# Antibody substitutions against a molybdopterin synthase sulfur carrier subunit

The target was the molybdopterin synthase sulfur carrier subunit from an unclassified Candidatus Bathyarchaeota archaeon.

Target sequence: MSARALPVLVSKSLHVSVRFFTTLREVTGKKEETLEFPKGKTVTVDRVLKRLTQRYGREFVEYVYDGKTGEVKGFIQFLVNGRSTSSLKGLATRLADGDVLAIIPPVGGG

Starting antibody Fv, with heavy and light chains each numbered sequentially: VH: QVQLQQPGAELVKPGASVKLSCKASGYDITFDQMHWVKQRPGRGLEWIGRIEPRDDNVKYNEKFKSKATLTVDKPSSTAYMQLSSLTSEDSAVYYCARKVEGGDGDELYWGQGTTVTVSS VL: QAVVTQESALTTSPGETVTLTCRSSTGAVTYPRTANWVQEKPDHLFTGLIGGTSNRIPGVPARFSGSLIGNKAALTITGAQTEDEAIYFCALDDYYPLVFGGGTKLTVL

A model of the two together, with the target as the first chain:
């Protein structure tokens, strides 16, 4: 395959880097992971979280979601390229190719 | 139209291994999990495991961890399950199922199943 | 590990509404835990009906719907037809393993 410069530039995938902090590093075993999505599909923070639940299973789900309501726990912060999603569209904030999503649980008190 | 093509039947001898195929068409295999399920009469359905084709990440039901090996050949869009050290307890119908990532929920699309008969 | 319980058999008639249920031993089936419904017809013909507890899979007839009733997932067939005679499995996505109920045999007389 000689088209590394061309096919890589015209990738069929959208890539998002996810950065994990504190307990989520223990849950995932990683500081960072790059996720791949089909081009042409809208990728939101919520879509990324769903992907992570399917990858990491129960421990991720129980840490991130409230067991009673099924909603993402309100004290977890999400940053897209360093900017809080609370000042954007929350979990509906869209991600572009090359974006970085940080998932930041609270420090100290649980 | 998404399709998962499985061979209809495999006849194998005790102690041998068999490699079951599941050829995907109509979608890019790299983006969805492929699951494998065992069906025996009177024993219901048992989940064997799943593979994520992008990086070959596998999760197994503990019961099947020493029995089944899941792989994917991305160029041919084919998922495989190898069953080792076959006994009569391995005679069953084996399904592959695509778990579609997206939307508000996961959707399962099933192959037609391969009937494995372990016979001396 | 969860145990998923379904009615073993139900009988209905053409035109009637019938509801199949699916209960997990580990508690309520609430997002992000979800149930999937699968129809098995003779000769091991498996057809997915519902994913994510309530999402009808494309191509599935509108008479099939998924929901939560209390702590249980439910499959409702509104206006059952004779071709709906089948075995219906609930598959609970309880974050590995995927756990199946024993199946409900639906008879349509």
């Amino acid at each position: 395959m000689s088209a590394r410069a061309l096919p890589v530039l015209v990738s069929k995938s959208l890539h998002v880097s996810v950065r994990f902090f504190t307990t989520l590093r223990e849950v995932t075993g990683k500081k960072e992971e790059t996720l791949e999505f089909p081009k042409g599909k809208t990728v939101t923070v919520d879509r990324v979280l769903k992907r992570l639940t399917q990858r990491y299973g129960r421990e991720f789900v129980e840490y991130v979601y409230d067991g009673k309501t099924g909603e993402v726990k309100g004290f977890i912060q999400f940053l897209v390229n360093g900017r809080s999603t609370s000042s954007l569209k929350g979990l509906a904030t869209r991600l572009a190719d090359g974006d970085v999503l940080a998932i930041i649980p609270p420090v100290g008190g649980g | 139209q998404v399709q998962l093509q499985q061979p209809g039947a495999e006849l194998v001898k005790p102690g041998a291994s068999v490699k079951l195929s599941c050829k995907a068409s109509g979608y890019d295999i790299t983006f969805d999990q492929m699951h494998w399920v065992k069906q025996r009469p009177g024993r219901g359905l048992e989940w064997i495991g799943r593979i994520e084709p992008r990086d070959d990440n596998v999760k197994y039901n503990e019961k099947f961890k020493s029995k089944a090996t899941l792989t994917v050949d991305k160029p041919s869009s084919t998922a495989y399950m190898q069953l080792s050290s076959l006994t009569s307890e391995d005679s069953a119908v084996y399904y592959c199922a695509r778990k579609v990532e997206g939307g508000d929920g996961d959707e399962l699309y099933w192959g037609q199943g391969t009937t494995v008969t372990v016979s001396s | 590990q969860a145990v998923v319980t379904q009615e073993s058999a139900l009988t209905t008639s053409p035109g009637e509404t019938v509801t199949l249920t699916c209960r997990s031993s580990t508690g309520a089936v609430t997002y992000p835990r979800t149930a999937n419904w699968v129809q098995e017809k003779p000769d091991h013909l498996f057809t997915g009906l519902i994913g994510g507890t309530s999402n009808r899979i494309p191509g599935v007839p509108a008479r099939f719907s998924g929901s939560l009733i209390g702590n249980k997932a439910a499959l409702t067939i509104t206006g059952a037809q004779t071709e709906d005679e089948a075995i219906y499995f609930c598959a609970l996505d309880d974050y590995y393993p995927l756990v199946f109920g024993g199946g409900t045999k639906l008879t349509v007389l």

All structures and changes in binding were computed, not measured.

## 1. Heavy R50W and heavy G102M

Applied to the template (the best design so far, here the starting one), heavy R50W and G102M were predicted to disfavor binding. In CDR-H2, W50 only grazed target Q54 and R55, as R50 had. In CDR-H3, M102 exchanged a marginal contact with target R47 for one with K50. The hydrophobic side chains gained little on this polar surface, while heavy Q33 lost its hydrogen bond to the target Q54 backbone and heavy N57 left target R55. Both substitutions were discarded.

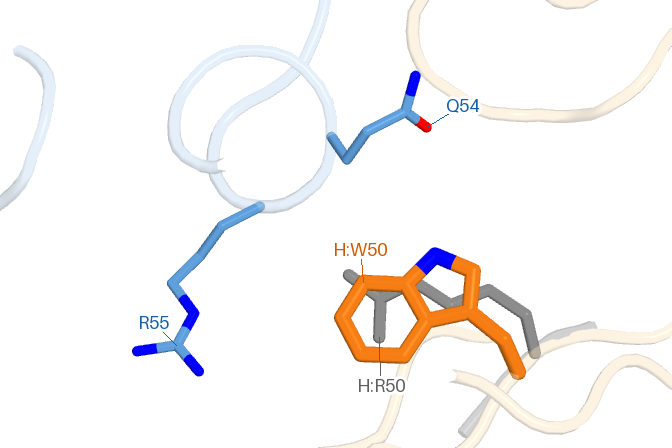
Heavy R50W near target Q54 and R55, with the old side chain in gray, the new one in orange and target residues in blue. These views use one predicted model apiece and draw its polar contacts as dashes; a bond that most other predictions lack is treated as absent in the text.

## 2. Heavy G103N and light Y96S

Incorporating heavy G103N and light Y96S boosted predicted affinity. Heavy N103 kept the glycine's backbone hydrogen bond to target K50. In CDR-L3, Y96 had rested against target Q54 and hydrogen-bonded to its backbone, whereas S96 made no lasting contact. These contacts did not explain the gain. The pair entered the template.

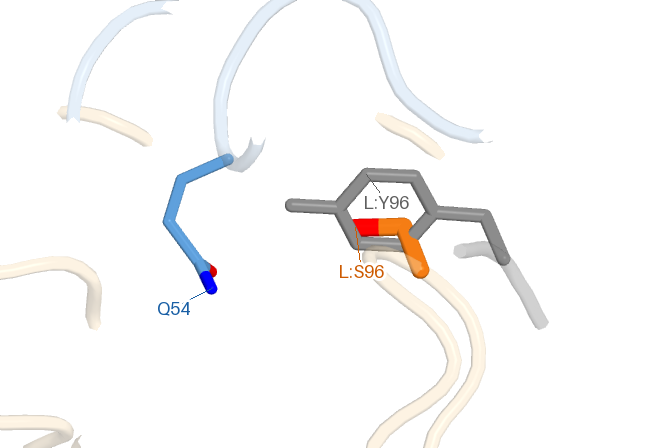
Light Y96S beside target Q54.

## 3. Heavy E101Q

Taken alone, the heavy E101Q variant was expected to bind about as tightly as the template. E101 had formed salt bridges with R47 and R51 on a target helix. Q101 instead hydrogen-bonded to R51 and the R47 backbone, and lay against K50 and R51. Neutral polar contacts apparently compensated for the missing charge. E101 was retained.

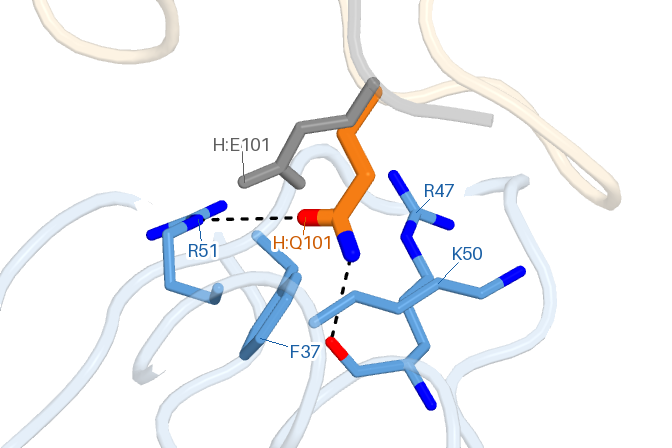
Heavy E101Q with target F37, R47, K50 and R51.

## 4. Light A28P and light P32I

For light A28P with P32I, the model indicated improved binding. Both positions lay in CDR-L1. A28 had made no stable contact, but P28 rested against target K68. Replacing P32 with isoleucine kept the contact with target Y65 and exchanged V61 for G70. Light T30 also reached target T69, and light D93 gained a hydrogen bond to target Q54. A closer fit along the target's Y65–G70 loop probably helped, though neither substitution was isolated. Both were carried forward.

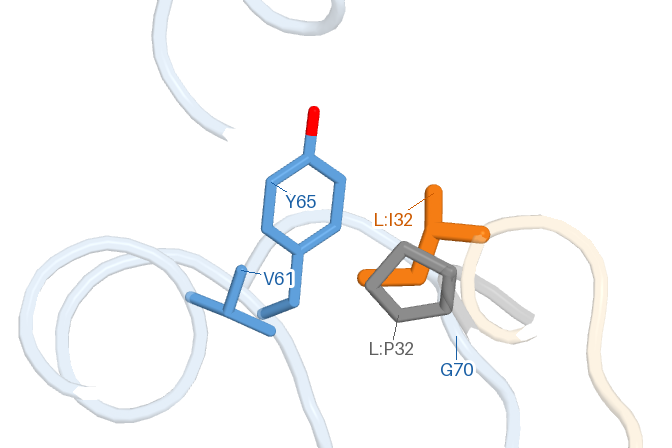
Light P32I with target V61, Y65 and G70.

## 5. Heavy F31H and light Y31F

For the variant with heavy F31H and light Y31F, the computed strength of binding persisted. In CDR-H1, F31 had covered target strand residues E36, F37 and P38. H31 touched only E36 but hydrogen-bonded to its backbone.

In CDR-L1, Y31 had skimmed target T69 and G70, whereas the phenylalanine settled against D46 and K50, with a backbone hydrogen bond to K50. Light I32 gained contact with target K50 and T53, and light S96 with Q54, while light T30 left T69. Gains and losses seemed to balance, and the template was kept.

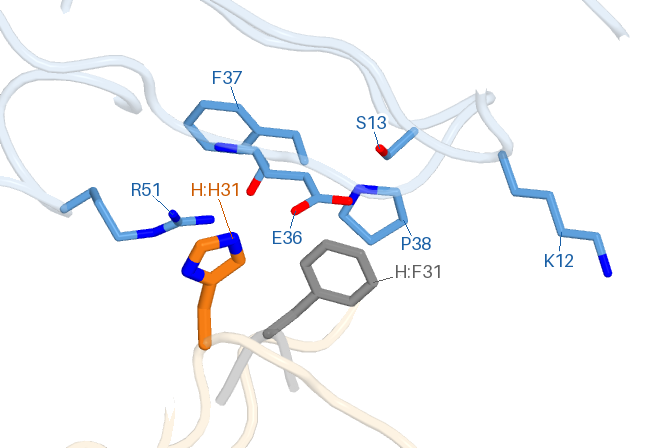
Heavy F31H with target residues including E36, F37 and P38.

## 6. Heavy Q33S and light T30D

The variant with heavy Q33S and light T30D was modelled to engage the target less strongly than the template did. The shorter S33 in CDR-H1 lost the hydrogen bond to the target Q54 backbone. Light T30 had fitted against target T69 and G70, but the charged D30 only brushed G70. Heavy R50 took up a bond to the Q54 backbone, though close to the like-charged target R55, and heavy N103 bonded to the target T42 backbone. Either lost contact could have caused the decline, and neither substitution was kept.

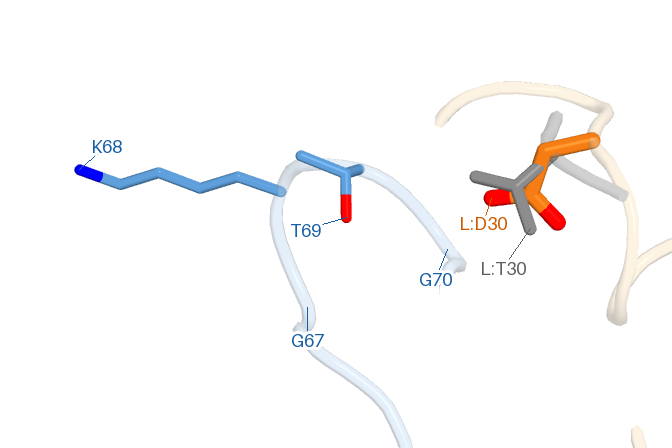
Light T30D beside the target loop from G67 to G70.

## 7. Heavy F31L and light T30I

Introduced together, heavy F31L and light T30I strongly disfavored binding in the prediction. L31 kept no stable hold on target E36, F37 or P38, and I30 lost target T69 and scarcely reached G70. Heavy E101 also lost a backbone hydrogen bond to target K41. Leucine, although hydrophobic, may have lacked the flat face needed to cover the strand, but its share of the loss was not separable. The template stood.

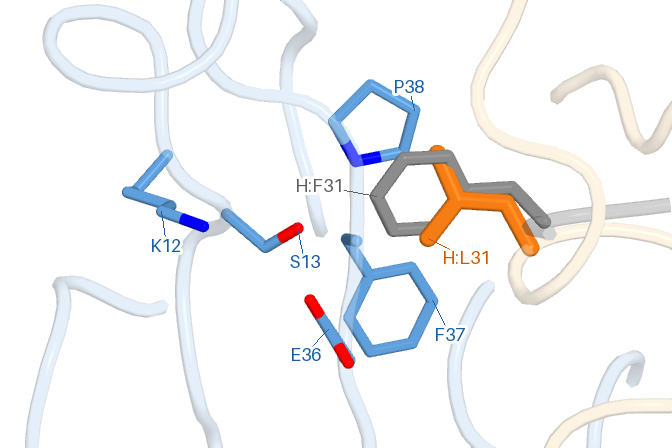
Heavy F31L with target K12, S13, E36, F37 and P38.

## 8. Light P28I and light Y31F

Incorporating light P28I and Y31F reduced the expected affinity. Proline's contact with target K68 gave way to a glancing approach to G67 and K68. Light F31 was marginal, like the tyrosine, but near target D46 and K50 rather than T69 and G70. Light T30 left target T69, while light S96 gained a hydrogen bond to the target Q54 backbone. Since Y31F had been tolerated in round 5, albeit with another partner, the loss of proline's rigidity was the likelier cause. Both were discarded.

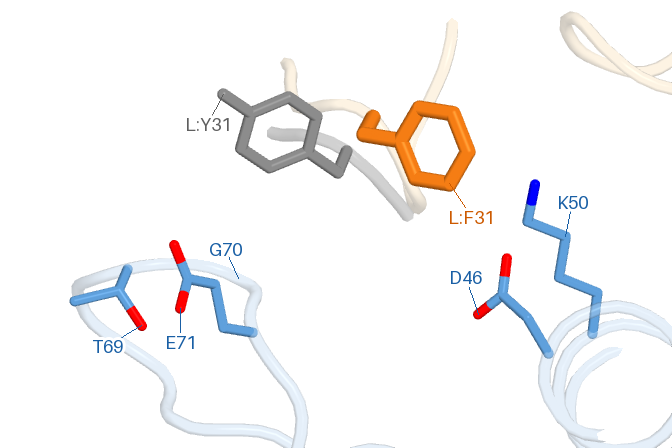
Light Y31F with target D46, K50, T69, G70 and E71.

## 9. Heavy G102E

On its own, heavy G102E was predicted to give tighter binding than the template. E102 preserved the glycine's backbone hydrogen bond to target R47 and added a salt bridge to K41 in a target loop. Nearby, heavy D106 formed a salt bridge with target R47, and heavy N103 hydrogen-bonded to the target T42 backbone. A carboxylate plausibly suited this basic patch in a way that the methionine of round 1 could not. E102 joined the template.

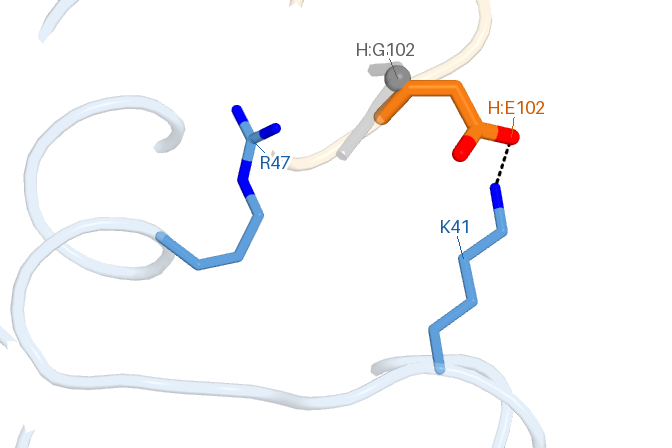
Heavy G102E with target K41 and R47.

## 10. Heavy F31Y

For heavy F31Y, the model showed essentially unaltered binding. Tyrosine covered target E36, F37 and P38 as phenylalanine had, and added a hydrogen bond to target S13. Together with the histidine and leucine variants, this suggested that an aromatic ring mattered more than the extra hydroxyl. F31 remained.

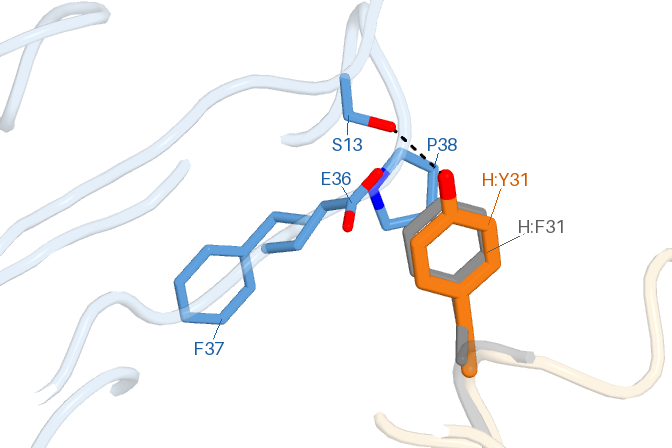
Heavy F31Y with target S13, E36, F37 and P38.

## 11. Heavy R50F and light P28I

With heavy R50F and light P28I, the predicted strength of binding shrank sharply. R50 had hydrogen-bonded to the target R55 backbone, which a phenyl ring cannot do, and F50 found no lasting contact. Heavy Q33 lost its bond to the target Q54 backbone, heavy E52 its salt bridge to target R55, and heavy N57 its contact with R55. Light I28 no longer held target K68, although light V29 reached G70. Both sites appeared disrupted, and the pair was rejected.

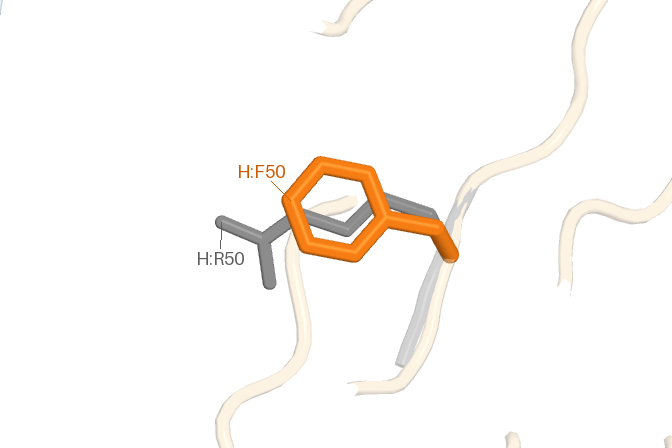
Heavy R50F, with the old binder laid onto the new pose and no target residue close enough to be drawn.

## 12. Heavy N57P

In the model, the heavy N57P variant engaged the target about as strongly as the template did. N57 in CDR-H2 had leaned on target R55. Proline did not, and heavy E52 also lost its salt bridge to R55. Heavy Q33 shifted its hydrogen bond from the backbone to the side chain of target Q54, heavy R50 bonded to that backbone, and heavy R54 approached the like-charged target R51. The polar network seemed able to rearrange with R50 present. The template was unchanged.

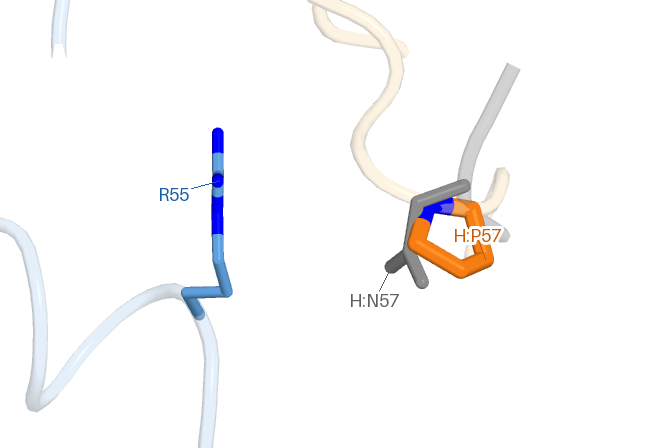
Heavy N57P beside target R55.

## 13. Heavy R50F and light I32Y

Applied to the template, heavy R50F and light I32Y were computed to disfavor binding severely. F50 again lost the bond to the target R55 backbone, and the heavy Q33 and N57 contacts went with it. The bulkier Y32 kept target Y65 but exchanged G70 for V61, and light T30 left target T69. New contacts from light Y31 to target Y65 and light Y95 to target R58 evidently did not compensate. Every aromatic replacement of heavy R50 had now accompanied a decline, which implicated that position without isolating it. Neither substitution was kept.

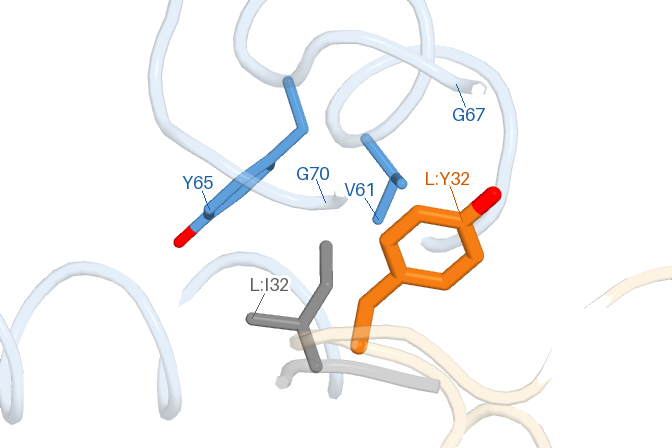
Light I32Y with target V61, Y65, G67 and G70.

## 14. Heavy F31L and light Y95D

Incorporating heavy F31L and light Y95D greatly reduced predicted affinity. The variant could not be placed reliably on the target, so its contacts were unknown. In the template, heavy F31 had covered target E36 to P38, and Y95 in CDR-L3 had lain against target G57 and V61. Removing both rings, and putting a charge at a nonpolar contact, may have left too little to anchor the antibody. The template was retained.

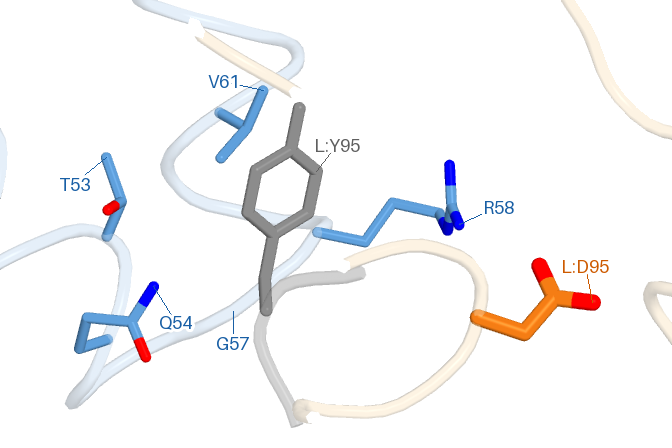
Light Y95D, with the variant laid onto the earlier design's pose, near target T53, Q54, G57, R58 and V61.

## 15. Heavy N103G and light S96Y

The variant carrying heavy N103G and light S96Y, which reversed round 2, was expected to bind less tightly than the template. G103 lost the hydrogen bond to the target T42 backbone and only grazed R47. Y96 rested on target G57, whereas serine had merely brushed Q54. Heavy K99 lost its bond to target Q54, heavy E101 lost its backbone bond to target K41, and heavy Q33 and R50 rearranged around Q54. A looser CDR-H3 was a plausible cause, but the substitutions were again inseparable. N103 and S96 stayed.

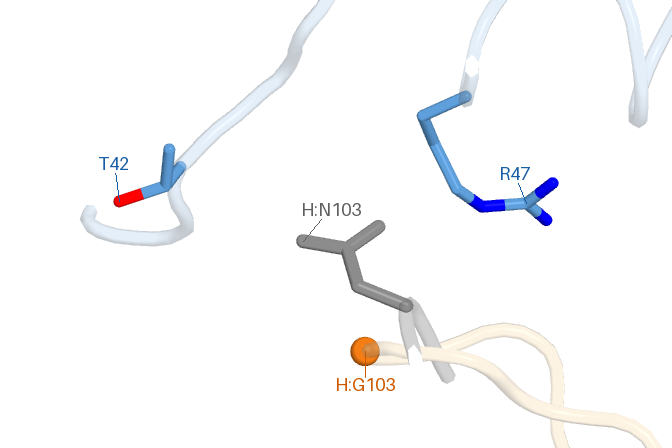
Heavy N103G with target T42 and R47.

## 16. Light D93N

For light D93N, the model indicated impaired binding. D93 in CDR-L3 had hydrogen-bonded to target Q54, whereas the similarly sized N93 hardly reached it. Light Y95 gained contact with target R58, and heavy R54 moved near the like-charged target R51. The carboxylate was probably the better acceptor for the glutamine amide, and its charge may also have suited the basic surroundings. D93 was retained.

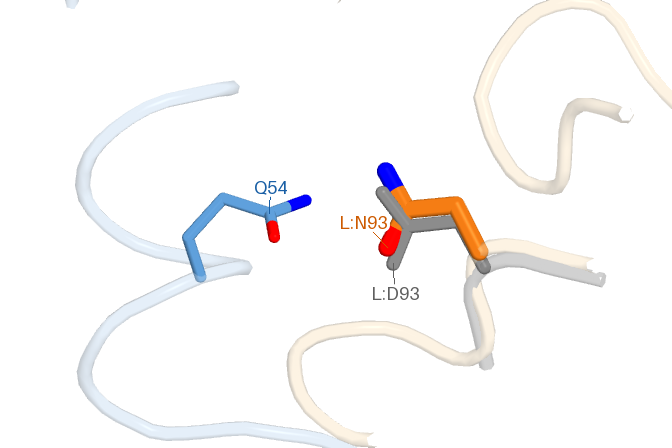
Light D93N beside target Q54.

## 17. Light T30L

For the light T30L variant, the predicted strength of binding held steady. Leucine kept the contact with target G70 but lost T69. Heavy R50 and light S96 gained hydrogen bonds to the target Q54 backbone, possibly offsetting this. Threonine was therefore not essential, which hinted that the partner substitutions contributed to the declines in rounds 6 and 7. The template kept T30.

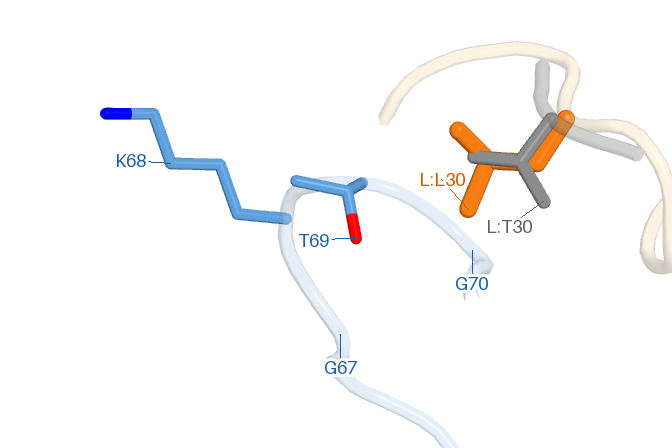
Light T30L beside target G67, K68, T69 and G70.

## 18. Light Y31W

The light Y31W variant was modelled to engage the target about as strongly as the template did. In this template, Y31 lay against target D46 and K50 and hydrogen-bonded to both. W31 made only fleeting contact with target K50 and T69. The contacts did not explain the tolerance, although the tyrosine's changing partners across rounds suggested a loosely held position. Y31 was retained.

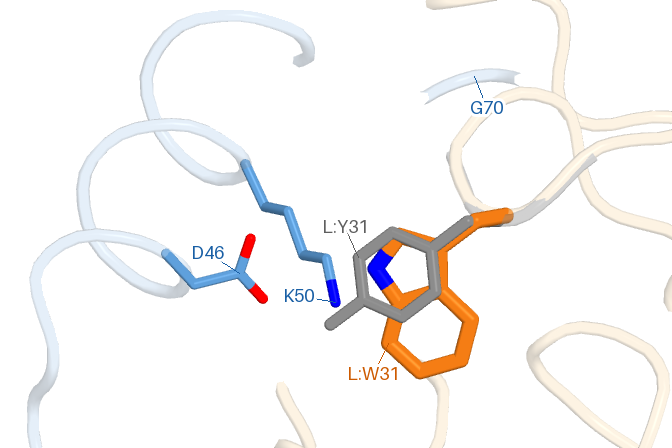
Light Y31W with target D46, K50 and G70.

## Final design and target preferences

The best design was the template from round 9, carrying heavy G102E and G103N with light A28P, P32I and Y96S. It was predicted to bind far better than the starting design, with a confidently modelled interface.

Final sequence: VH: QVQLQQPGAELVKPGASVKLSCKASGYDITFDQMHWVKQRPGRGLEWIGRIEPRDDNVKYNEKFKSKATLTVDKPSSTAYMQLSSLTSEDSAVYYCARKVEENDGDELYWGQGTTVTVSS VL: QAVVTQESALTTSPGETVTLTCRSSTGPVTYIRTANWVQEKPDHLFTGLIGGTSNRIPGVPARFSGSLIGNKAALTITGAQTEDEAIYFCALDDYSPLVFGGGTKLTVL

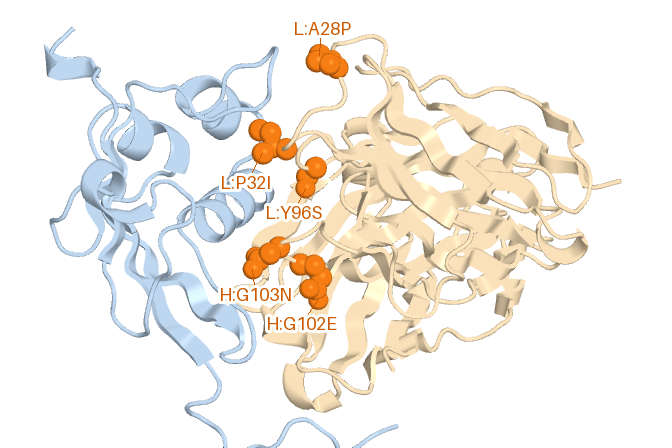
The final complex, with the target in pale blue, the binder in pale orange and side chains that differ from the start as orange spheres.

The predictions favored an acidic, polar CDR-H3 against target K41, R47 and R51. Glutamate at heavy 102 was the only improvement traced to a single substitution, while heavy 101 accepted glutamate or glutamine. Heavy N103 was favored as a pair with light S96.

Around target Q54 and R55, the predictions favored hydrogen-bonding side chains. Light D93 had the clearest support, and heavy R50 and Q33 were supported by paired substitutions. Heavy N57 was replaceable by proline.

Close packing carried the remaining interface. The predictions favored an aromatic ring at heavy 31 over target E36 to P38, and light P28 with I32 along the target's Y65–G70 loop. Light Y95 covered target G57 and V61, while light 30 tolerated leucine and light 31 other aromatics.

The predictions argued against asparagine at light 93. With less certainty, because they were only tested in pairs, they also argued against aromatics at heavy 50, leucine at heavy 31, isoleucine at light 28 and aspartate at light 95.